# Tuning a minibinder against a bacterial DNA methyltransferase

Target, a bacterial DNA (cytosine-5-)-methyltransferase, possibly one domain: MITKKLGYSFFYKIIKASDFGLPQHRPRLFMVGFKDKNIKFKFPEAQELKITMSDIWNGYCPKKIGYTLRVGGRGSKIDDRRNWDSYVVDGNIKKISSNEGKKMQGLPNHFIFPVSETQAMKQLGNSVAVPAIQAVIKQILKKLKTQ

Starting binder, 87 residues: MKRIKAFLLSISFDELDDGSIRLSPTISEFDDEVKVVPFSSSATEAIKKLLRKIVKKKKTAEEKLKELIKNAKRIKKAIVKLLDKIN

Modelled complex:
């Protein structure tokens, strides 16, 4: 007896935190597959930017969408191409702290890191933009519930 | 009655202190009760190994992303093979 092999439908997209209201470019590659070749899947639609880096700093910041948070490489001068943690805020140079990084990732305002600042920054660099991954999961669940 | 199963692979790139790029993939499956279940550690490591191999010769995050997309069919096949063994 010969049975046909079931295939998977397969979809992928690069999605940025700035596509879901956060002031961080932070690209992430999403790949989604379904065990049904006939499924049509759409990634969530991009949303308008809800907050800017000025909102993150609570001060004027000319850079509207911030750098991607990284795990290391701090200490670069603001004009260094590798700079990711220094900004001009109200005319002064400031470095991102875990407070600003928390907001840039969409963590709740009341969230407090129970670790040193150095460890908090490492955790933020390893984390995900919460609204983007939540939106993708929601679309997957929606498709599975309707099939 | 089962409807379908799905997987989600998400890949981010972390720049380390020495300037190198580390891939941070996560893989989840969605079962017939429509719940999110992470892959086993062994299956996750197998996929991580493949992703690292695909991008080994590329330097920047942009180049690594391009190479992953170029190899998307290969990545799909590896994940599906692991899912078929588990299911």

The binder's first strand pairs, backbone to backbone, with the target at Leu29, Met31, Gly33 and Lys35. Its second helix covers target Tyr8, Phe10, Tyr12 and Ile14, while its second strand meets the target helix bearing Ile137, Ile140, Leu141 and Leu144.

No binder here has been made or tested; all structures and outcomes are computed. Each step alters the incumbent, the best design so far.

## Step 1

Is the p.Phe7Met, p.Leu68Val, p.Ala72Phe variant predicted to strengthen or weaken binding?

Prediction: It weakens binding greatly. Binder Met7 keeps its backbone hydrogen bond but loses the ring's contacts with target Tyr8, Phe10 and Val32. In the binder's second helix, shorter Val68 scarcely reaches target Leu29, while Phe72 adds target Met31. Lost nonpolar packing probably outweighs that addition.

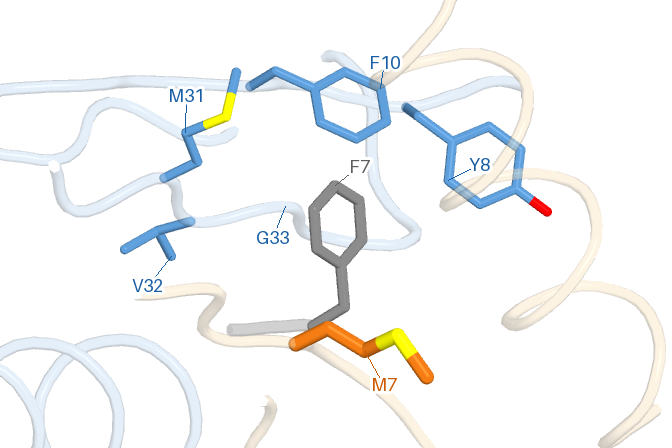
p.Phe7Met near target Tyr8, Phe10 and Val32, with the old side chain gray, the new one orange and target residues blue. The close-ups each come from a single predicted structure, whose polar contacts are dashed; the discussion ignores those that don't recur across predictions.

## Step 2

Do p.Ser10Ile, p.Val34Asn and p.Leu65Asp strengthen or weaken the modelled complex?

Prediction: They strengthen it, and all carry forward. On the first strand, binder Ile10 trades serine's hydrogen bond to target Arg28 for nonpolar contact with target Val128 and Ile133. Binder Asp14 now forms a salt bridge with that arginine. Binder Asn34 only grazes target Leu141, and binder Asp65 loses target Leu29. Ile10 is a plausible contributor, though never isolated.

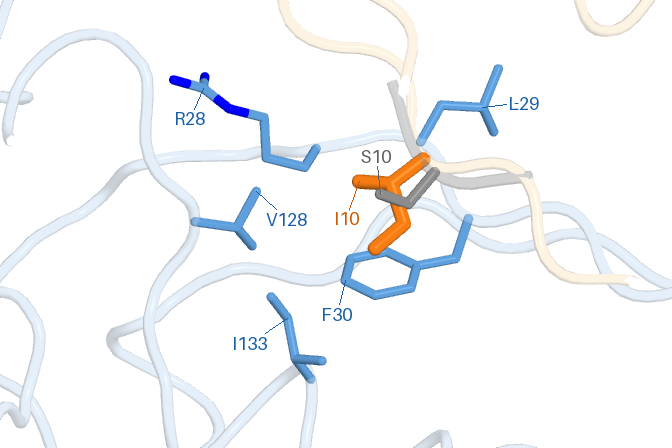
p.Ser10Ile among target Arg28, Phe30, Val128 and Ile133.

## Step 3

For predicted binding, is the p.Phe7Leu, p.Lys77Arg, p.Val80Phe variant an upgrade or a downgrade?

Prediction: A steep downgrade. Binder Leu7 loses target Tyr8 and Phe10, which may favor a flat aromatic neighbor. In the second helix, binder Phe80 reaches target Phe10, but binder Lys76 loses its hydrogen bond to the backbone of target Tyr8. Binder position 77 makes no lasting contact either way.

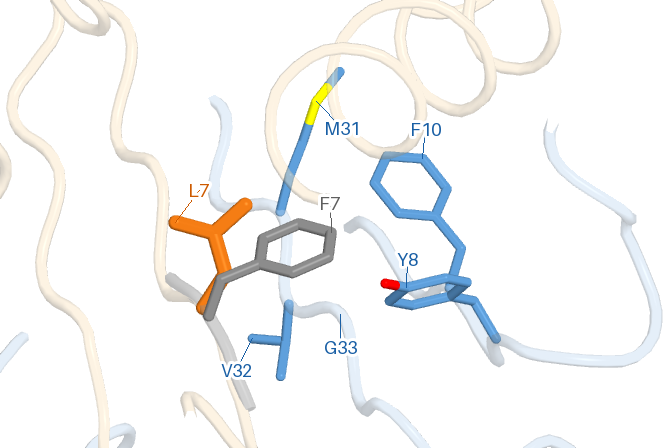
p.Phe7Leu near target Tyr8, Phe10 and Gly33.

## Step 4

True or false: p.Met1Arg, p.Lys77Arg and p.Asn87Asp make for a weaker predicted binder.

Prediction: False; binding barely shifts, and the incumbent stays. Binder positions 1 and 77 have no lasting target contact, and Asp87 gives up only a glancing touch on target Lys35. These positions appear peripheral.

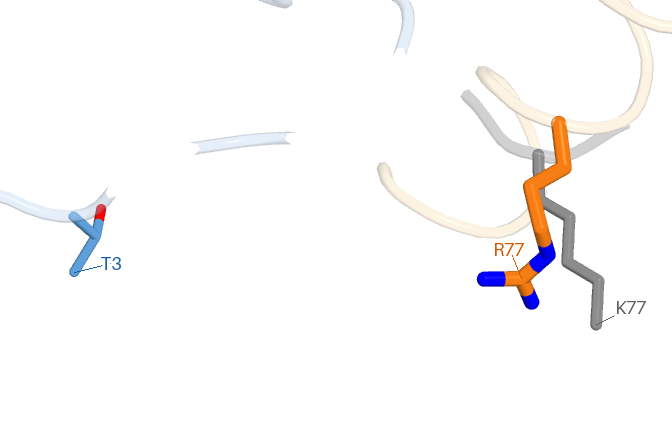
p.Lys77Arg with target Thr3.

## Step 5

Would you expect p.Ala6Met, p.Phe7Leu and p.Lys77Thr to loosen the binder's hold?

Prediction: Yes, it loosens, and the pose shifts. On the first strand, binder Met6 exchanges target Leu144 for Ile140, while binder Leu7 keeps target Phe10 but loses Tyr8. Binder Thr77 stays clear of the target. Methionine's bulk may displace the strand, compounding the loss of the ring.

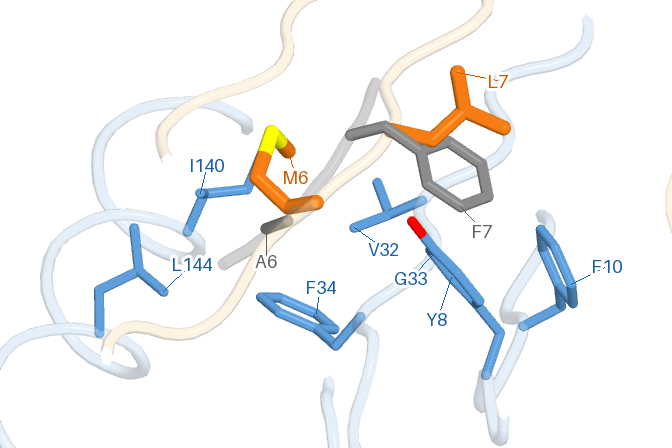
p.Phe7Leu and p.Ala6Met near target Tyr8, Phe10, Phe34, Ile140 and Leu144.

## Step 6

In your view, are p.Leu9Met, p.Phe30Val and p.Ile75Glu a gain or a loss for modelled binding?

Prediction: Seemingly a heavy loss. Binder Met9 preserves leucine's contacts, but on the second strand the smaller binder Val30 loses target Ile137 and Ile140. Binder Glu75 leaves target Met31, a poor partner for a charged group. Either loss of hydrophobic cover could be responsible.

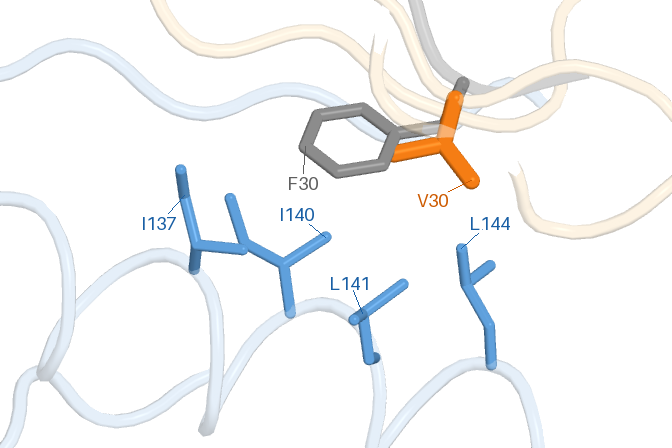
p.Phe30Val facing target Ile137, Ile140, Leu141 and Leu144.

## Step 7

Is the p.Lys5Ile, p.Ile69Val, p.Ile75Val variant predicted to bind more strongly or more weakly?

Prediction: Much more weakly. Binder Ile5 retains the backbone bond to target Lys35. In the second helix, binder Val69 loses target Tyr12 and Leu29, while binder Val75 still touches target Met31. Shortening both isoleucines may leave the helix poorly seated.

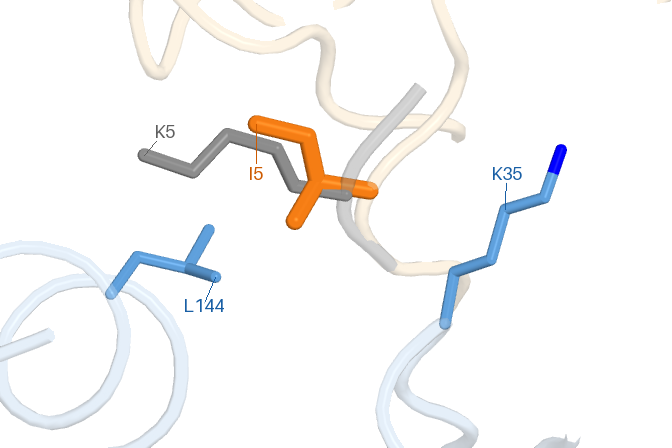
p.Lys5Ile beside target Lys35 and Leu144.

## Step 8

Do p.Ile4Asp, p.Lys5Trp and p.Asp14Tyr strengthen or weaken the computed complex?

Prediction: They weaken it sharply. Binder Asp4, in a loop, hydrogen-bonds to the backbone of target Asp36 but brings like charges together. Binder Trp5 leaves target Leu144 for Tyr8 and Lys35, and binder Tyr14 forfeits the salt bridge to target Arg28. Poorer charge matching is a likely factor.

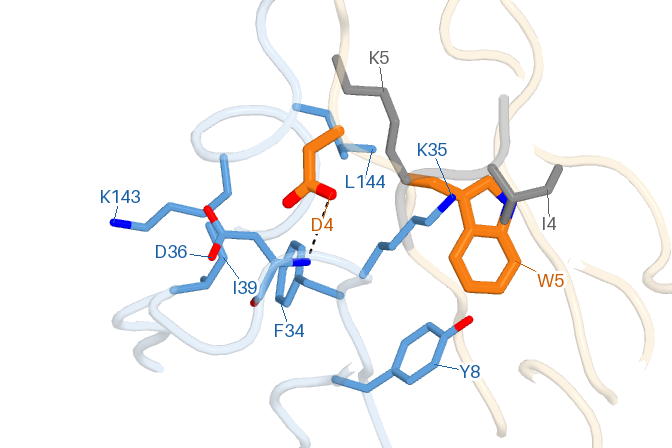
p.Lys5Trp and p.Ile4Asp near target Tyr8, Lys35, Asp36 and Leu144.

## Step 9

Is the p.Leu9Met, p.Ile11Leu, p.Ile69Trp variant an upgrade or a downgrade for predicted binding?

Prediction: A major downgrade. Binder Met9 and Leu11 maintain the strand pairing, and binder Trp69 adds target Lys13. However, binder Ser12 and Glu15 lose their polar links to target Arg28 and Arg70, respectively. The changed residues' own contacts do not explain the drop.

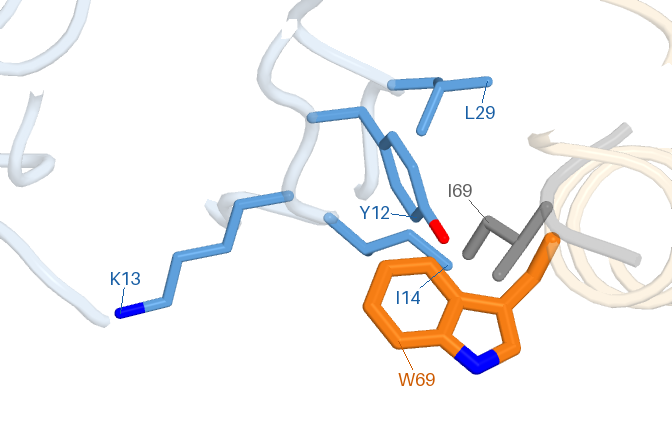
p.Ile69Trp near target Tyr12, Lys13, Ile14 and Leu29, with the old binder laid onto the new pose.

## Step 10

True or false: p.Phe13Leu, p.Asn34Phe and p.Leu68Arg weaken predicted binding.

Prediction: True, severely, and the binder cannot be placed reliably. Previously, binder Phe13 skimmed target Arg28, binder Asn34 skimmed the target helix, and binder Leu68 rested on target Leu29. A charge beside that leucine could be costly, but no dependable structure supports this guess.

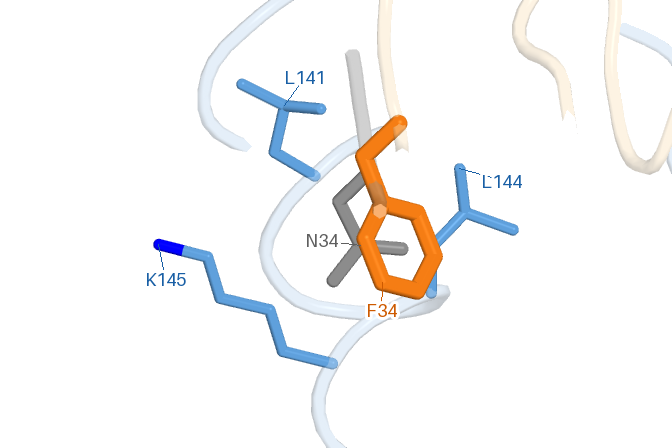
p.Asn34Phe with target Leu141, Leu144 and Lys145.

## Step 11

Would you expect p.Lys5Ile, p.Asn34Phe and p.Ile69Val to loosen the hold?

Prediction: No, it is about unchanged, and the incumbent stays. Binder Ile5 keeps lysine's contacts, binder Phe34 settles against target Leu144 and Lys145, and binder Val69 loses only target Ile14. This casts suspicion on p.Ile75Val in step 7, unless Phe34 compensates here. It also suggests that Phe34 alone does not explain step 10.

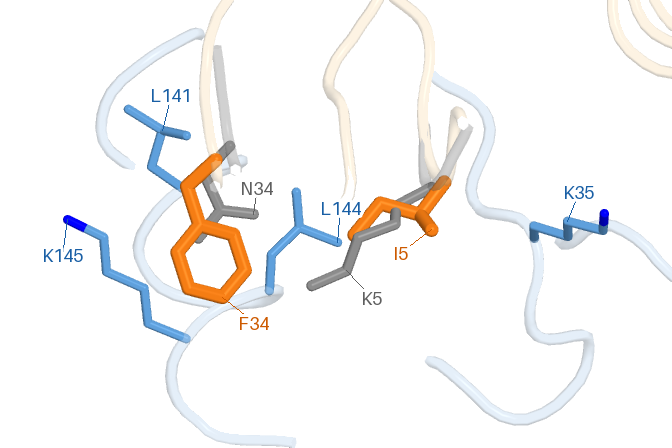
p.Lys5Ile and p.Asn34Phe near target Lys35, Leu144 and Lys145.

## Step 12

Would you call p.Ile4Leu, p.Val80Leu and p.Leu83Phe a gain or a loss for modelled binding?

Prediction: Apparently a large loss. Binder Leu4 remains marginal. Binder Leu80 and Phe83 both keep target Tyr8, with Leu80 adding target Phe10, but binder Ile69 loses target Tyr12 and Leu29. Extra bulk at this end of the helix may unseat the other.

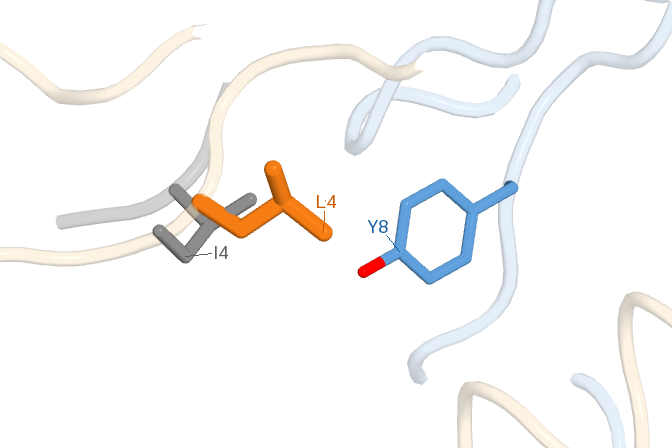
p.Ile4Leu with target Tyr8.

## Step 13

Is the p.Thr26Lys, p.Ser28Tyr, p.Leu50Phe variant predicted to strengthen or weaken binding?

Prediction: It strengthens binding and becomes the incumbent. None of the old residues had lasting target contact. On the second strand, binder Lys26 now hydrogen-bonds to the backbone of target Asn126 and lies along target Ser127 and Val128, while binder Tyr28 meets target Ile133. Binder Phe50, in the first helix, stays outside the interface. The longer strand side chains probably help by bridging a gap.

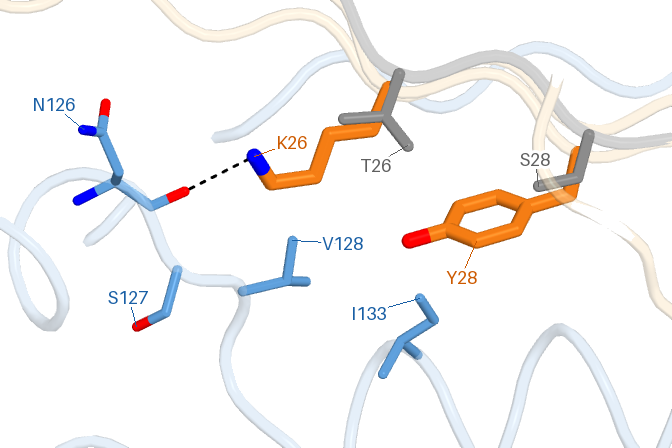
p.Thr26Lys and p.Ser28Tyr facing target Asn126, Ser127, Val128 and Ile133.

## Step 14

Do p.Phe7Leu, p.Asn34Leu and p.Lys81Pro strengthen or weaken the modelled complex?

Prediction: They weaken it considerably. Binder Leu7 loses target Tyr8 and Phe10, although binder Leu34 gains firmer contact with target Leu144 and Lys145. Binder Pro81 has no lasting target contact, but proline may distort its helix. Binder Asp14 also loses its salt bridge.

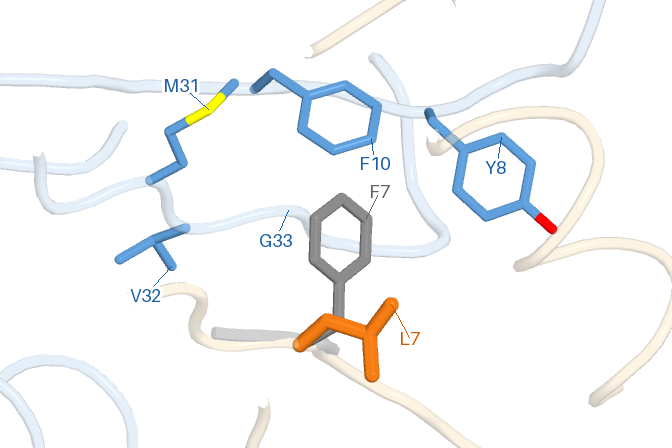
p.Phe7Leu beside target Tyr8, Phe10 and Gly33.

## Step 15

For predicted binding, is the p.Phe7Trp, p.Phe30Tyr, p.Ala72Leu variant an upgrade or a downgrade?

Prediction: A substantial downgrade. Binder Trp7 keeps phenylalanine's partners and adds target Met31 and Val32, and binder Leu72 also reaches Met31. Binder Tyr30 loses target Ile137. Despite the added contacts, crowding or a hydroxyl against a nonpolar patch may spoil the fit.

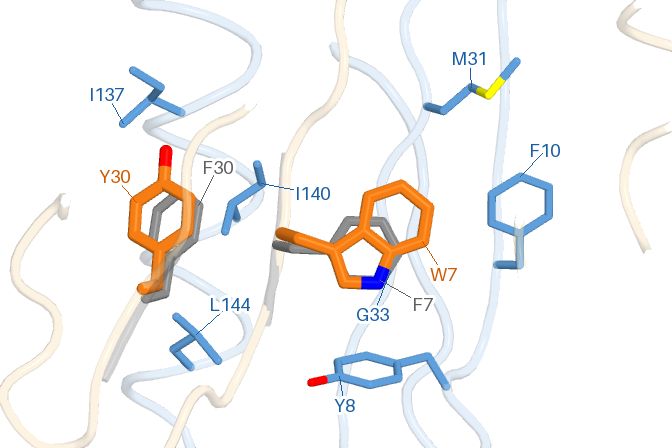
p.Phe7Trp and p.Phe30Tyr near target Tyr8, Phe10, Met31, Ile137 and Ile140.

## Step 16

True or false: p.Glu15Leu, p.Lys26Tyr and p.Ile69Phe make the predicted binding weaker.

Prediction: True, it becomes weaker. Binder Tyr26 keeps the hydrogen bond to target Asn126 but loses target Ser127 and Val128, which lysine's flexible chain may follow more easily. Binder Leu15 only brushes target Arg70, much as glutamate did, and binder Phe69 keeps isoleucine's partners.

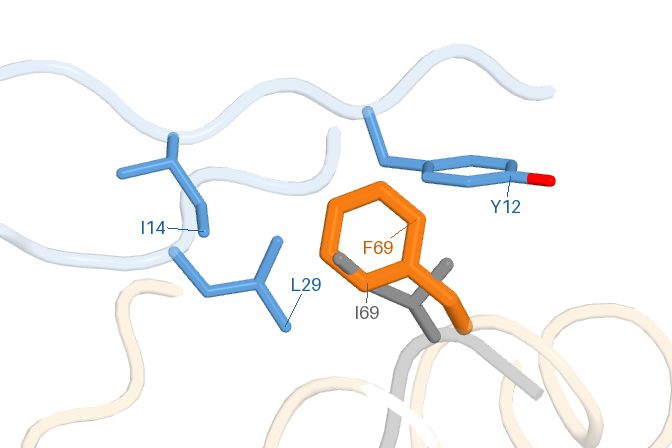
p.Ile69Phe against target Tyr12, Ile14 and Leu29.

## What does this target want?

The best design, from step 13, carries p.Ser10Ile, p.Thr26Lys, p.Ser28Tyr, p.Val34Asn, p.Leu50Phe and p.Leu65Asp. Its modelled interface is confident, and it is predicted to bind better than the start.

Final binder: MKRIKAFLLIISFDELDDGSIRLSPKIYEFDDENKVVPFSSSATEAIKKFLRKIVKKKKTAEEKDKELIKNAKRIKKAIVKLLDKIN

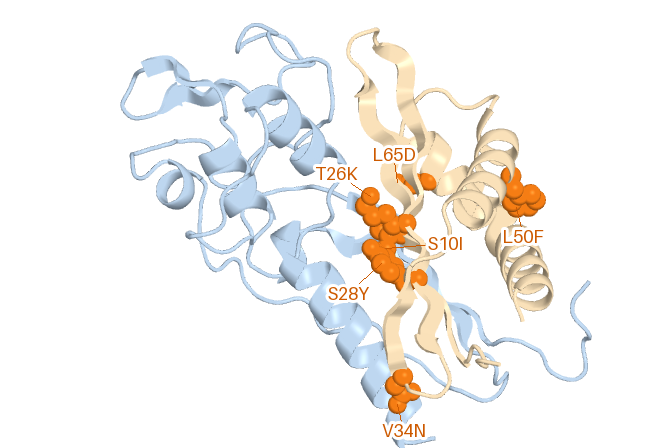
The final complex, with the target pale blue, the binder pale orange and side chains that differ from the start as orange spheres.

Because changes come in groups, individual preferences are inferences. The predictions favor backbone pairing through binder positions 5, 7, 9 and 11, with Phe7 against target Tyr8 and Phe10. Every variant replacing that phenylalanine fares worse, whether with a smaller or a larger residue.

They favor hydrophobic cover for the target helix, supplied by binder Ile10, Tyr28 and Phe30. On the polar side, they favor an acid at binder position 14 for target Arg28, and a long hydrogen-bond donor, Lys26, reaching the backbone of target Asn126.

In the binder's second helix, they favor aliphatic Leu68, Ile69 and Ile75, with small Ala72 and Val80. They disfavor charge at binder positions 68 and 75, an acid beside target Asp36, proline within the helix, and extra bulk where the surfaces already meet.